The target is the ethyl tert-butyl ether degradation protein EthD from Spongiibacteraceae.

Target sequence: MIKVSLMYPYSPDGKFDHEYYKNRHLPLIQEKMGRSCLKYTIDRGVCGDAPNTNPLYIACCHIYSDSIESFYAGFGPRRREIIADVIHYTNISPQMQISDVV

Starting nanobody binder, numbered sequentially along the chain: QVQLVESGGGLVRTGGSLRLSCAASGSTLGNFFWKWYRQAPGLQREWIATIYIFGGVSYASSVEGRFTGSRENEETVYLYLNNLEPEDTAVYYCEVTDAASRRSYWGQGTQVTVSS

Predicted starting complex, target first:
Amino acid sequence: MIKVSLMYPYSPDGKFDHEYYKNRHLPLIQEKMGRSCLKYTIDRGVCGDAPNTNPLYIACCHIYSDSIESFYAGFGPRRREIIADVIHYTNISPQMQISDVV
Amino acid sequence: QVQLVESGGGLVRTGGSLRLSCAASGSTLGNFFWKWYRQAPGLQREWIATIYIFGGVSYASSVEGRFTGSRENEETVYLYLNNLEPEDTAVYYCEVTDAASRRSYWGQGTQVTVSS
């Protein structure tokens, strides 16, 4: 099982609609990817390493798939639809990492 | 099998601009990573830009601020070359990598010549 992480860096000028992300965007990804998206989780950044500091990421999501091949089989045919929805919740470019779940 | 065709190269004067394109044939998926490289005569191939699947573009420091990469659609990317200098003279190549299979494919290149 693998996890695809999309992490939105915090910045003073960044805009992020957490309600849309949680209630519209991730449900859209689940719908479009079907069985290739086994589950997802969403994180709202709270703070960094020390209290009262800004988080490194204002928001993250984690999409779980059986394999890298399974993730891309679900994502690729739907890429245009998923990416077109991004402007509705953020102006931030995400960072992405794929990990094994051990 | 994926094949790439670069186009849009040519002869321009210093300070001029060009738009390069890279079109993939045989691809139907949005899962490709796209990279631009260049090779000047007698030099090693130099990475210049990466166009990511989830959006965003990264650049080599030598071209940042002057070159802009963009994705037109699932089969085509552009590289906008602005404020060209004679040292930008090279053959420009694109590479695509299928993120699922990890196979890479290269184009034949397009020549850019910047006259002083």

All structures and effects on binding described here are computational predictions, not measurements.

## Round 1: Phe33→Tyr

Phe33→Tyr in the binder's CDR1 improves predicted affinity for the target. Phe33 only grazes target Tyr72, and the tyrosine has no steady target contact, although binder Ala100 now packs against Tyr72. The benefit may be indirect, as the added hydroxyl has no evident target partner. The change is carried forward.

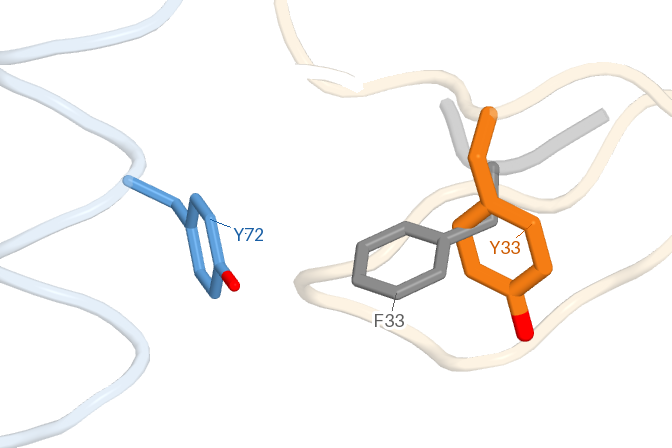
Binder Phe33→Tyr near target Tyr72, with the old side chain in gray, the new one in orange and target residues in blue. In every panel, a dashed line is a polar contact in that particular model; the text counts only contacts that most of the models share.

## Round 2: Gly30→Asn

Grafting Gly30→Asn onto the current lead is predicted to loosen its grip greatly. This CDR1 glycine brushes target Phe75, Gly76 and Arg79, and with asparagine the complex cannot be placed with confidence. There may be little room for a side chain so close to the target helix. Gly30 stays.

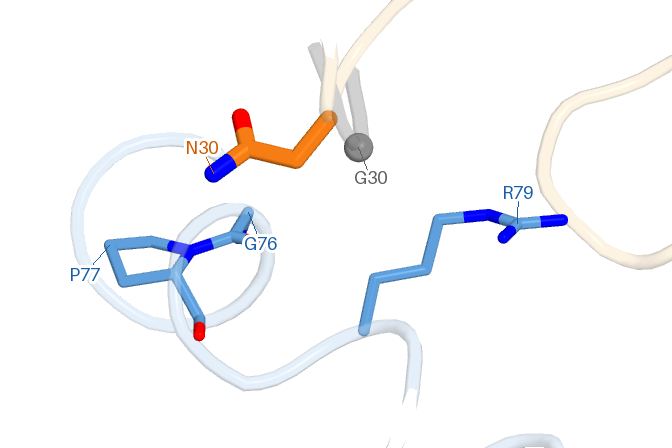
Binder Gly30→Asn with target Gly76, Pro77 and Arg79.

## Round 3: Asn31→Arg

Relative to the current lead, Asn31→Arg makes a much poorer predicted binder. Asn31, in CDR1, hydrogen-bonds to the backbone of target Tyr72 and Gly76 and packs against Tyr72. The arginine variant yields no reliable binding arrangement, plausibly because its long side chain cannot reproduce the close fit of a short amide. The change is dropped.

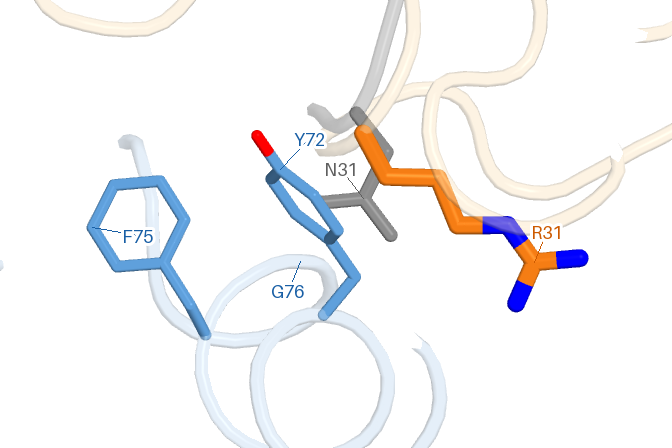
Binder Asn31→Arg with target Tyr72, Phe75 and Gly76.

## Round 4: Gly55→Asp

With Gly55→Asp in CDR2, predicted affinity improves. The glycine has no consistent target contact, whereas the aspartate forms a salt bridge with target Arg79, a charge pairing that probably accounts for the gain. Binder Phe54 also picks up target Ile83 and loses target Phe71, while binder Glu74 stops packing against target Arg80. Asp55 joins the lead.

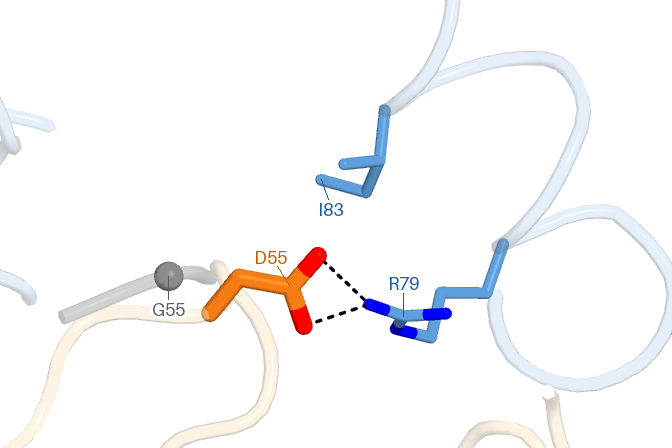
Binder Gly55→Asp with target Arg79 and Ile83.

## Round 5: Arg102→Lys

Grafting Arg102→Lys onto the current lead leaves its predicted grip about the same. This CDR3 arginine just reaches target Ile68, and lysine makes no lasting contact. Elsewhere, binder Glu74 regains its packing against target Arg80. A swap that preserves charge at the interface edge appears to matter little, and the lead keeps Arg102.

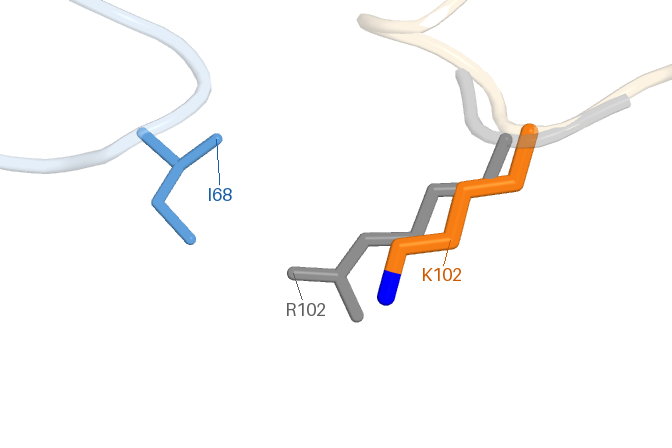
Binder Arg102→Lys near target Ile68.

## Round 6: Asn31→Tyr

Compared with the current lead, Asn31→Tyr gives a far poorer predicted binder. The asparagine's hydrogen bonds to the backbone of target Tyr72 and Gly76 give way to a complex with no dependable orientation. Both a charged and an aromatic replacement have now had this effect, suggesting that the site needs a compact polar group. Asn31 is retained.

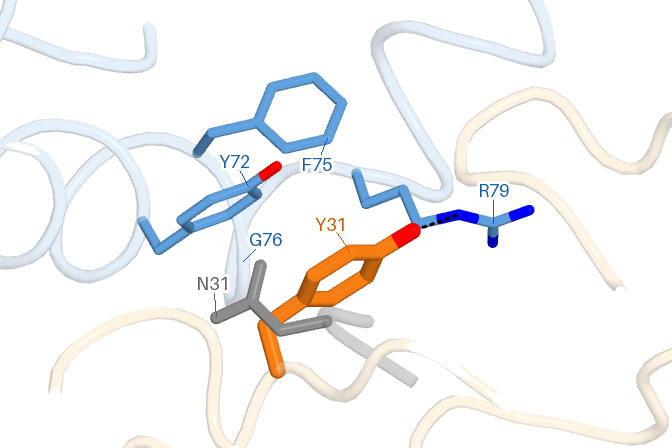
Binder Asn31→Tyr with target Tyr72, Phe75, Gly76 and Arg79.

## Round 7: Gly30→Val

On introducing Gly30→Val, predicted affinity worsens sharply. Where glycine only skims the helix, valine packs against target Gly76. Binder Tyr33 gains a hydrogen bond to target Tyr72, while binder Ala100 loses its contact with that residue. Taken with the asparagine result, this suggests that CDR1 needs glycine's small size or backbone freedom here. The change is discarded.

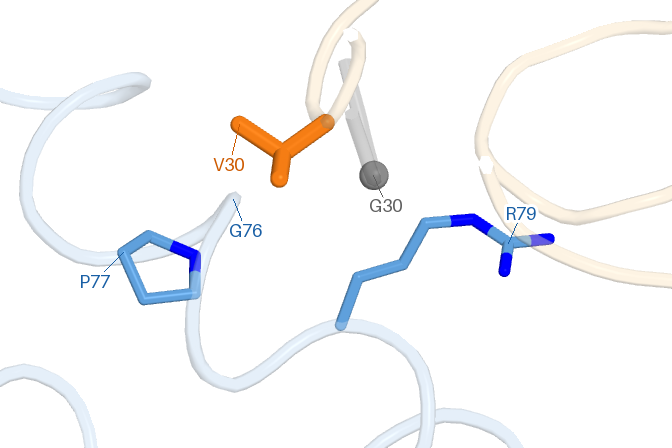
Binder Gly30→Val with target Gly76, Pro77 and Arg79.

## Round 8: Tyr52→Asn

Grafting Tyr52→Asn onto the current lead is predicted to improve its grip. The CDR2 tyrosine has no stable target contact, but asparagine hydrogen-bonds to the backbone of target Pro94 and packs against target Met96. Binder Tyr33 and Ile53 also reach Met96, and Tyr33 hydrogen-bonds to target Tyr72, although binder Glu74 no longer packs against target Arg79. The smaller residue may let both loops settle closer to the target. Asn52 is carried forward.

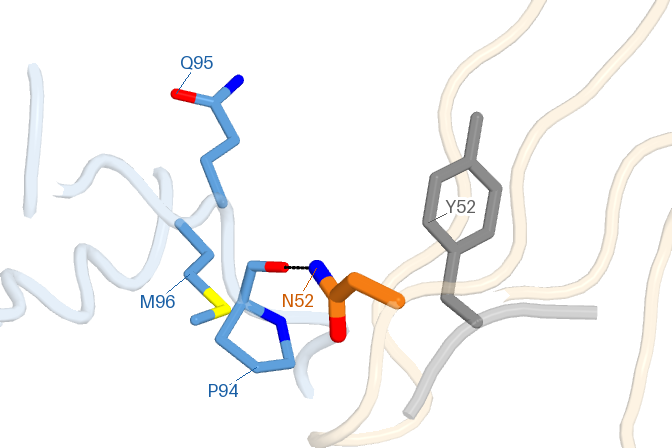
Binder Tyr52→Asn with target Pro94, Gln95 and Met96.

## Round 9: Phe54→Val

Relative to the current lead, Phe54→Val makes a much weaker predicted binder. In the lead, this CDR2 ring sits among target Leu6, Phe71, Phe75, Ile83 and Met96. Valine keeps all but Phe71, and binder Asn52 loses its bond to the target Pro94 backbone. The short, branched side chain probably underfills this hydrophobic pocket. Phe54 stays.

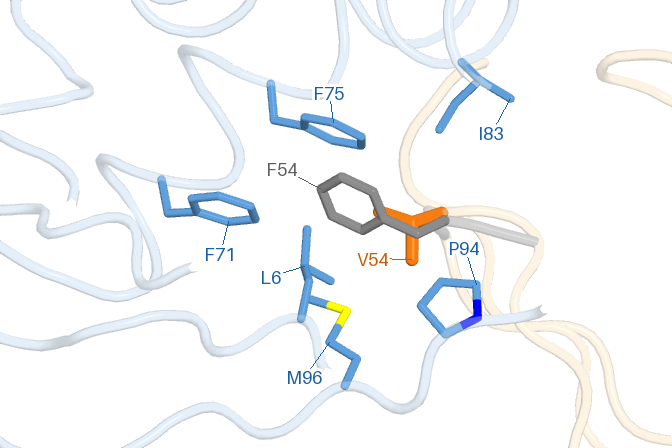
Binder Phe54→Val with target Leu6, Phe71, Phe75, Ile83, Pro94 and Met96.

## Round 10: Asn31→Arg

With Asn31→Arg, now tested on the lead carrying Asp55 and Asn52, predicted affinity worsens. Arginine still packs against target Tyr72 but lacks the asparagine's hydrogen bond to its backbone. Binder Val57 also loses a backbone hydrogen bond to target Ser93. The penalty is smaller than in round 3, but packing alone does not seem to replace the amide. The lead keeps Asn31.

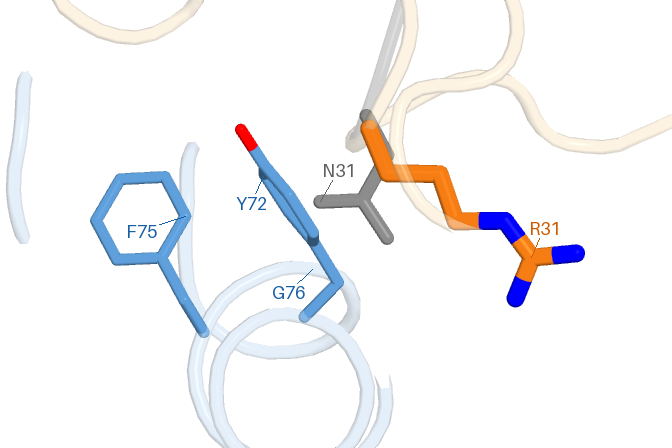
Binder Asn31→Arg with target Tyr72, Phe75 and Gly76.

## Round 11: Ile53→Gln

Grafting Ile53→Gln onto the current lead loosens its predicted grip. Like the CDR2 isoleucine, glutamine packs against target Tyr72, Phe75 and Met96 and bonds through its backbone to target Arg79; it also adds another hydrogen bond to Arg79. However, binder Asn31 loses its hold on Tyr72, and binder Val57 its bond to target Ser93. A polar amide probably suits this largely hydrophobic surface less well. Ile53 is retained.

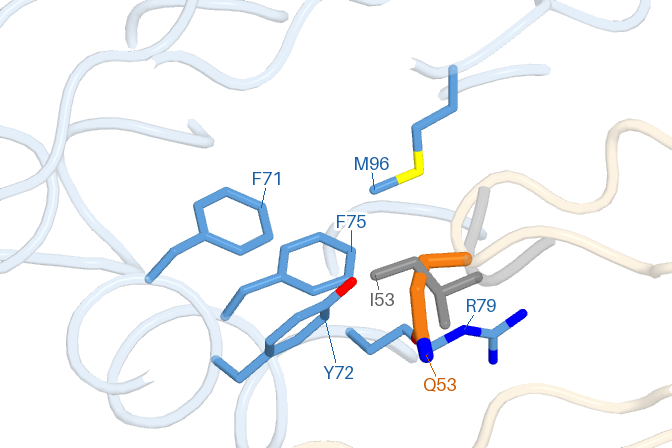
Binder Ile53→Gln with target Phe71, Tyr72, Phe75, Arg79 and Met96.

## Round 12: Asn52→Met

Against the current lead, Asn52→Met gives a far poorer predicted binder. Methionine keeps neither the hydrogen bond to the target Pro94 backbone nor the packing against target Met96. Binder Tyr33 also loses Met96, and binder Val57 its bond to target Ser93. A longer, nonpolar side chain cannot stand in for the amide and may displace its neighbors. The change is dropped.

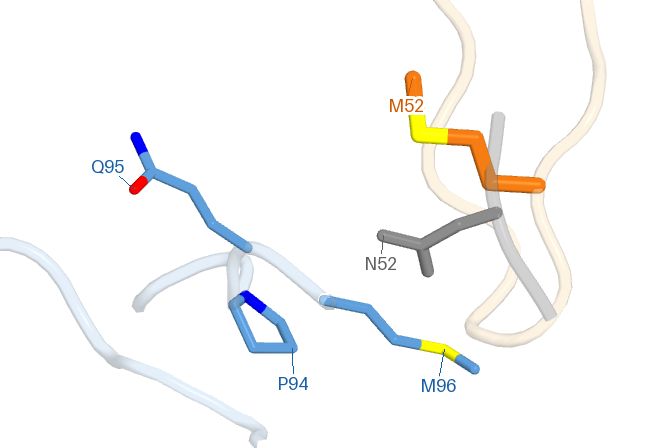
Binder Asn52→Met with target Pro94, Gln95 and Met96.

## Round 13: Phe54→Leu

With Phe54→Leu, predicted affinity is roughly maintained. Of the phenylalanine's pocket contacts, leucine keeps only target Ile83 and Met96. Binder Tyr33 loses its bond to target Tyr72 and its packing on Met96, and binder Asn52 its bond to target Pro94. Leucine's greater bulk may be why it fares better than valine, but the contacts do not explain the difference. The lead keeps Phe54.

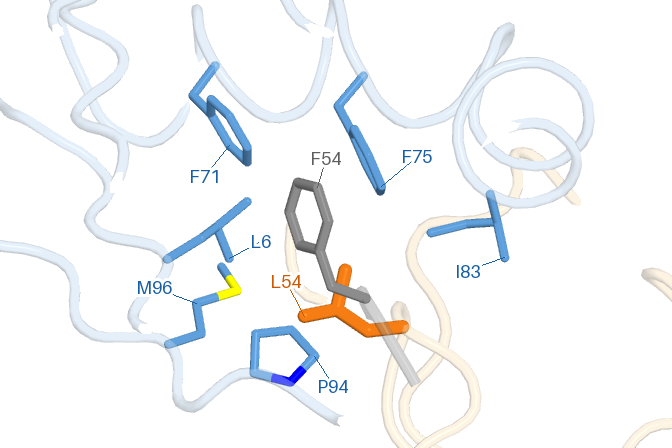
Binder Phe54→Leu with target Leu6, Phe71, Phe75, Ile83, Pro94 and Met96.

## Round 14: Asn52→Lys

Grafting Asn52→Lys onto the current lead is expected to loosen its grip. Lysine can donate hydrogen bonds, yet it maintains neither of the asparagine's contacts with target Pro94 and Met96. Binder Tyr33 loses its bond to target Tyr72 and its packing on Met96, and binder Ile53 loses Tyr72. Tyrosine, methionine and lysine all lack steady contacts here, which points to a need for short reach as well as polarity. Asn52 stays.

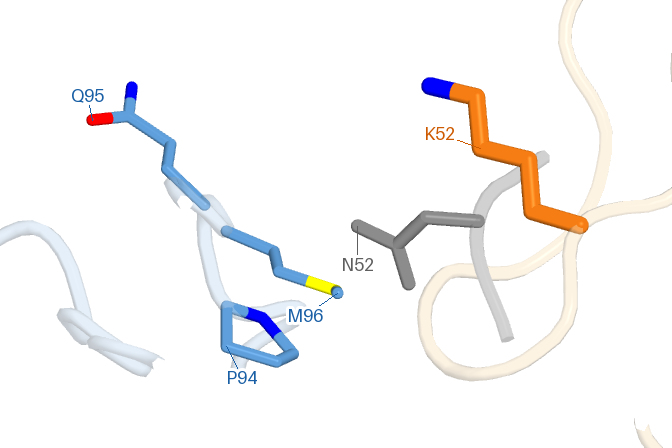
Binder Asn52→Lys with target Pro94, Gln95 and Met96.

## Round 15: Tyr33→Asp

Relative to the current lead, Tyr33→Asp makes a poorer predicted binder. By this stage Tyr33 hydrogen-bonds to target Tyr72 and packs against both Tyr72 and Met96. Aspartate holds none of these contacts, and binder Asn31 loses its bond to the Tyr72 backbone. The carboxylate is probably too short and too polar to replace the ring. Tyr33 is kept.

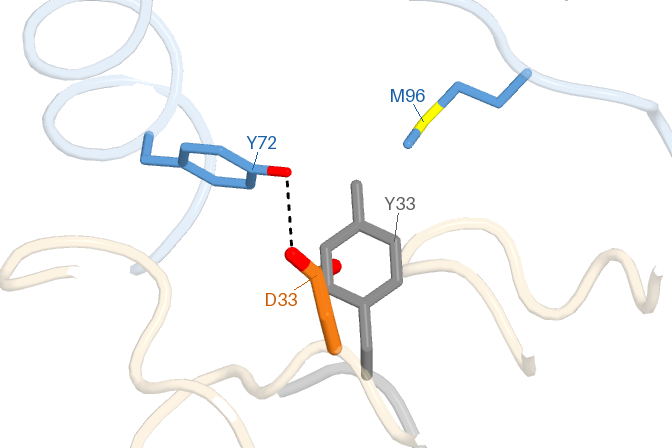
Binder Tyr33→Asp with target Tyr72 and Met96.

## Round 16: Ala99→Leu

On introducing Ala99→Leu in CDR3, predicted affinity worsens. Both side chains pack against target Tyr72, but with leucine the hydrogen bonds from binder Asn31 and Tyr33 to that residue disappear. The extra bulk may disturb the arrangement of binder loops around Tyr72. The lead retains Ala99.

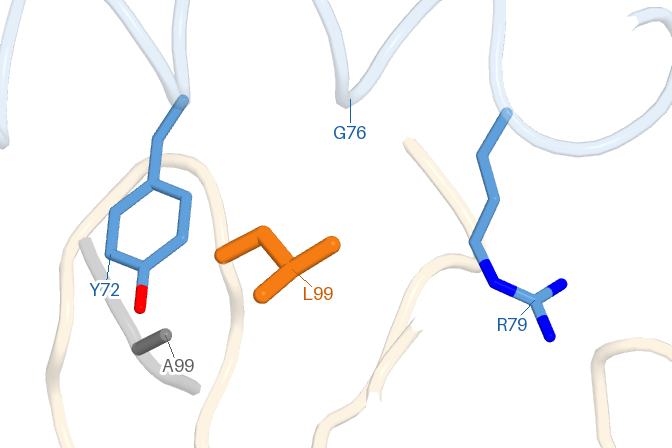
Binder Ala99→Leu with target Tyr72, Gly76 and Arg79.

## Round 17: Val57→Phe

Grafting Val57→Phe onto the current lead leaves its predicted grip essentially unchanged. Either residue at this CDR2 position hydrogen-bonds to target Ser93 through its own backbone, which may explain why the side chain matters little. Packing between binder framework Arg71 and target Arg79 is lost without apparent cost. The change is not adopted.

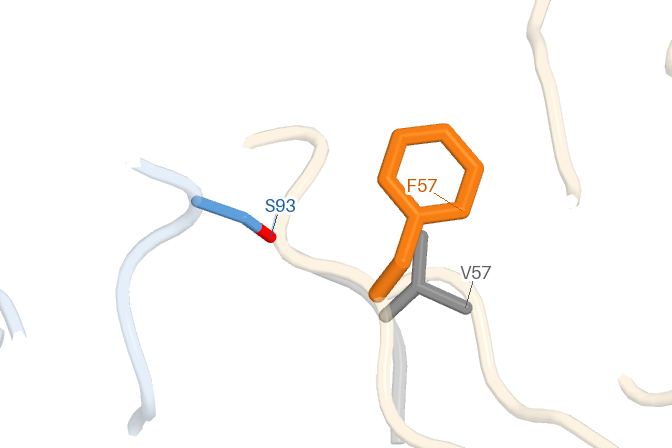
Binder Val57→Phe near target Ser93.

## Round 18: Leu29→Asp

Compared with the current lead, Leu29→Asp makes a better predicted binder. The CDR1 leucine has no persistent target contact, while aspartate lightly touches target Arg80. Binder Arg71 also stops packing against target Arg79. Negative charge near the two target arginines may help, although no new salt bridge appears and so slight a contact leaves the cause uncertain. Asp29 joins the lead.

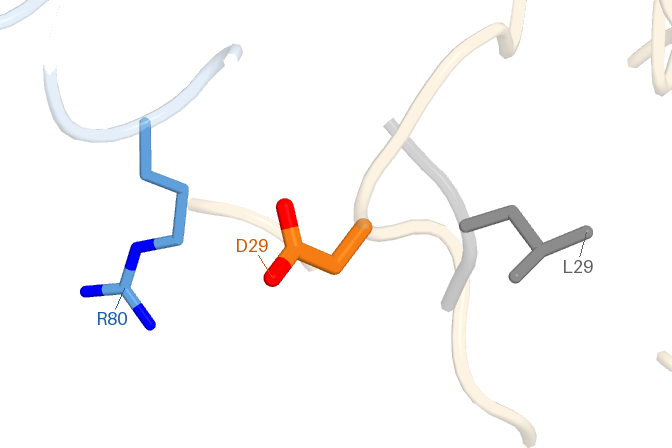
Binder Leu29→Asp near target Arg80.

## Round 19: Ile53→Val

With Ile53→Val, predicted affinity worsens. Valine preserves the packing against target Tyr72, Phe75 and Met96 and the backbone bond to target Arg79. However, binder Asn52 loses its bond to target Pro94, and binder Arg71 again packs against the like-charged Arg79. Removing a single carbon may loosen the fit enough to shift CDR2. Ile53 stays.

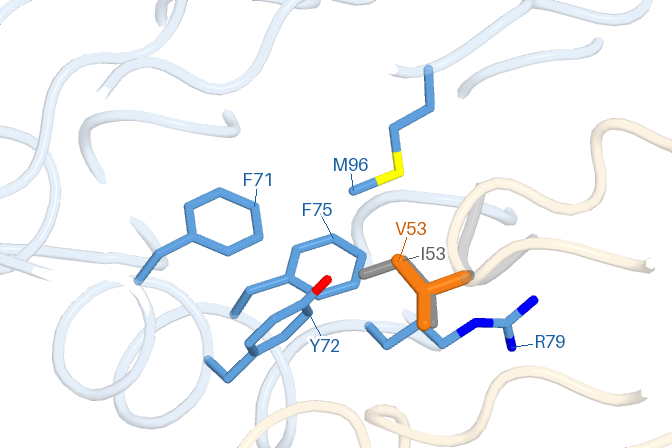
Binder Ile53→Val with target Phe71, Tyr72, Phe75, Arg79 and Met96.

## Final design

The best design overall is the lead from round 18, carrying Leu29→Asp + Phe33→Tyr + Tyr52→Asn + Gly55→Asp. It is predicted to bind far better than the starting nanobody, and its interface is modelled with confidence.

Final sequence: QVQLVESGGGLVRTGGSLRLSCAASGSTDGNFYWKWYRQAPGLQREWIATINIFDGVSYASSVEGRFTGSRENEETVYLYLNNLEPEDTAVYYCEVTDAASRRSYWGQGTQVTVSS

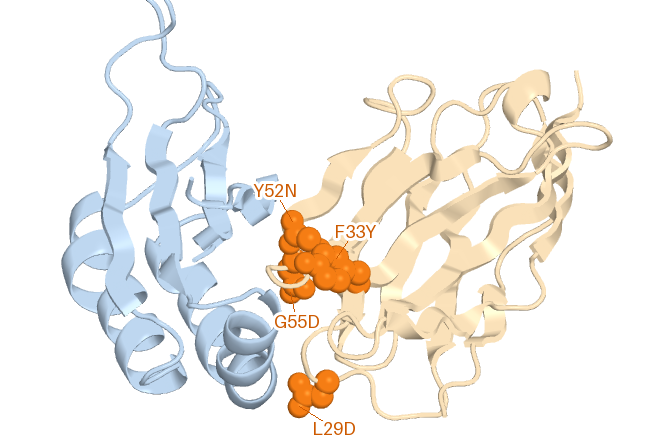
The whole final complex, with the target in pale blue, the binder in pale orange and side chains that differ from the start as orange spheres.

## What the target wants from a binder

The predictions favor hydrophobic side chains of sufficient size at the center of the interface. Binder Phe54 occupies the pocket formed by target Leu6, Phe71, Phe75, Ile83 and Met96, where leucine is tolerated but valine is not. Binder Ile53 covers target Tyr72, Phe75 and Met96 better than either valine or glutamine.

Around this core, they favor short amides that bond to the target backbone: binder Asn31 at target Tyr72 and Gly76, and binder Asn52 at target Pro94. Target Tyr72 is best served by tyrosine at binder position 33 and a small alanine at 99. Binder position 57 reaches target Ser93 through its backbone and accepts valine or phenylalanine.

Acidic residues are favored near the target's arginines. Binder Asp55 and framework Glu74 form salt bridges with target Arg79, and binder Asp29 lies near target Arg80, though its role is less certain.

On the binder, the predictions argue against adding a side chain at Gly30, placing long or bulky residues at 31 or 52, enlarging Ala99, or replacing Tyr33 with a short acid. A new contact does not make up for a disturbed fit, as valine at 30 and glutamine at 53 each add one and still lower predicted affinity.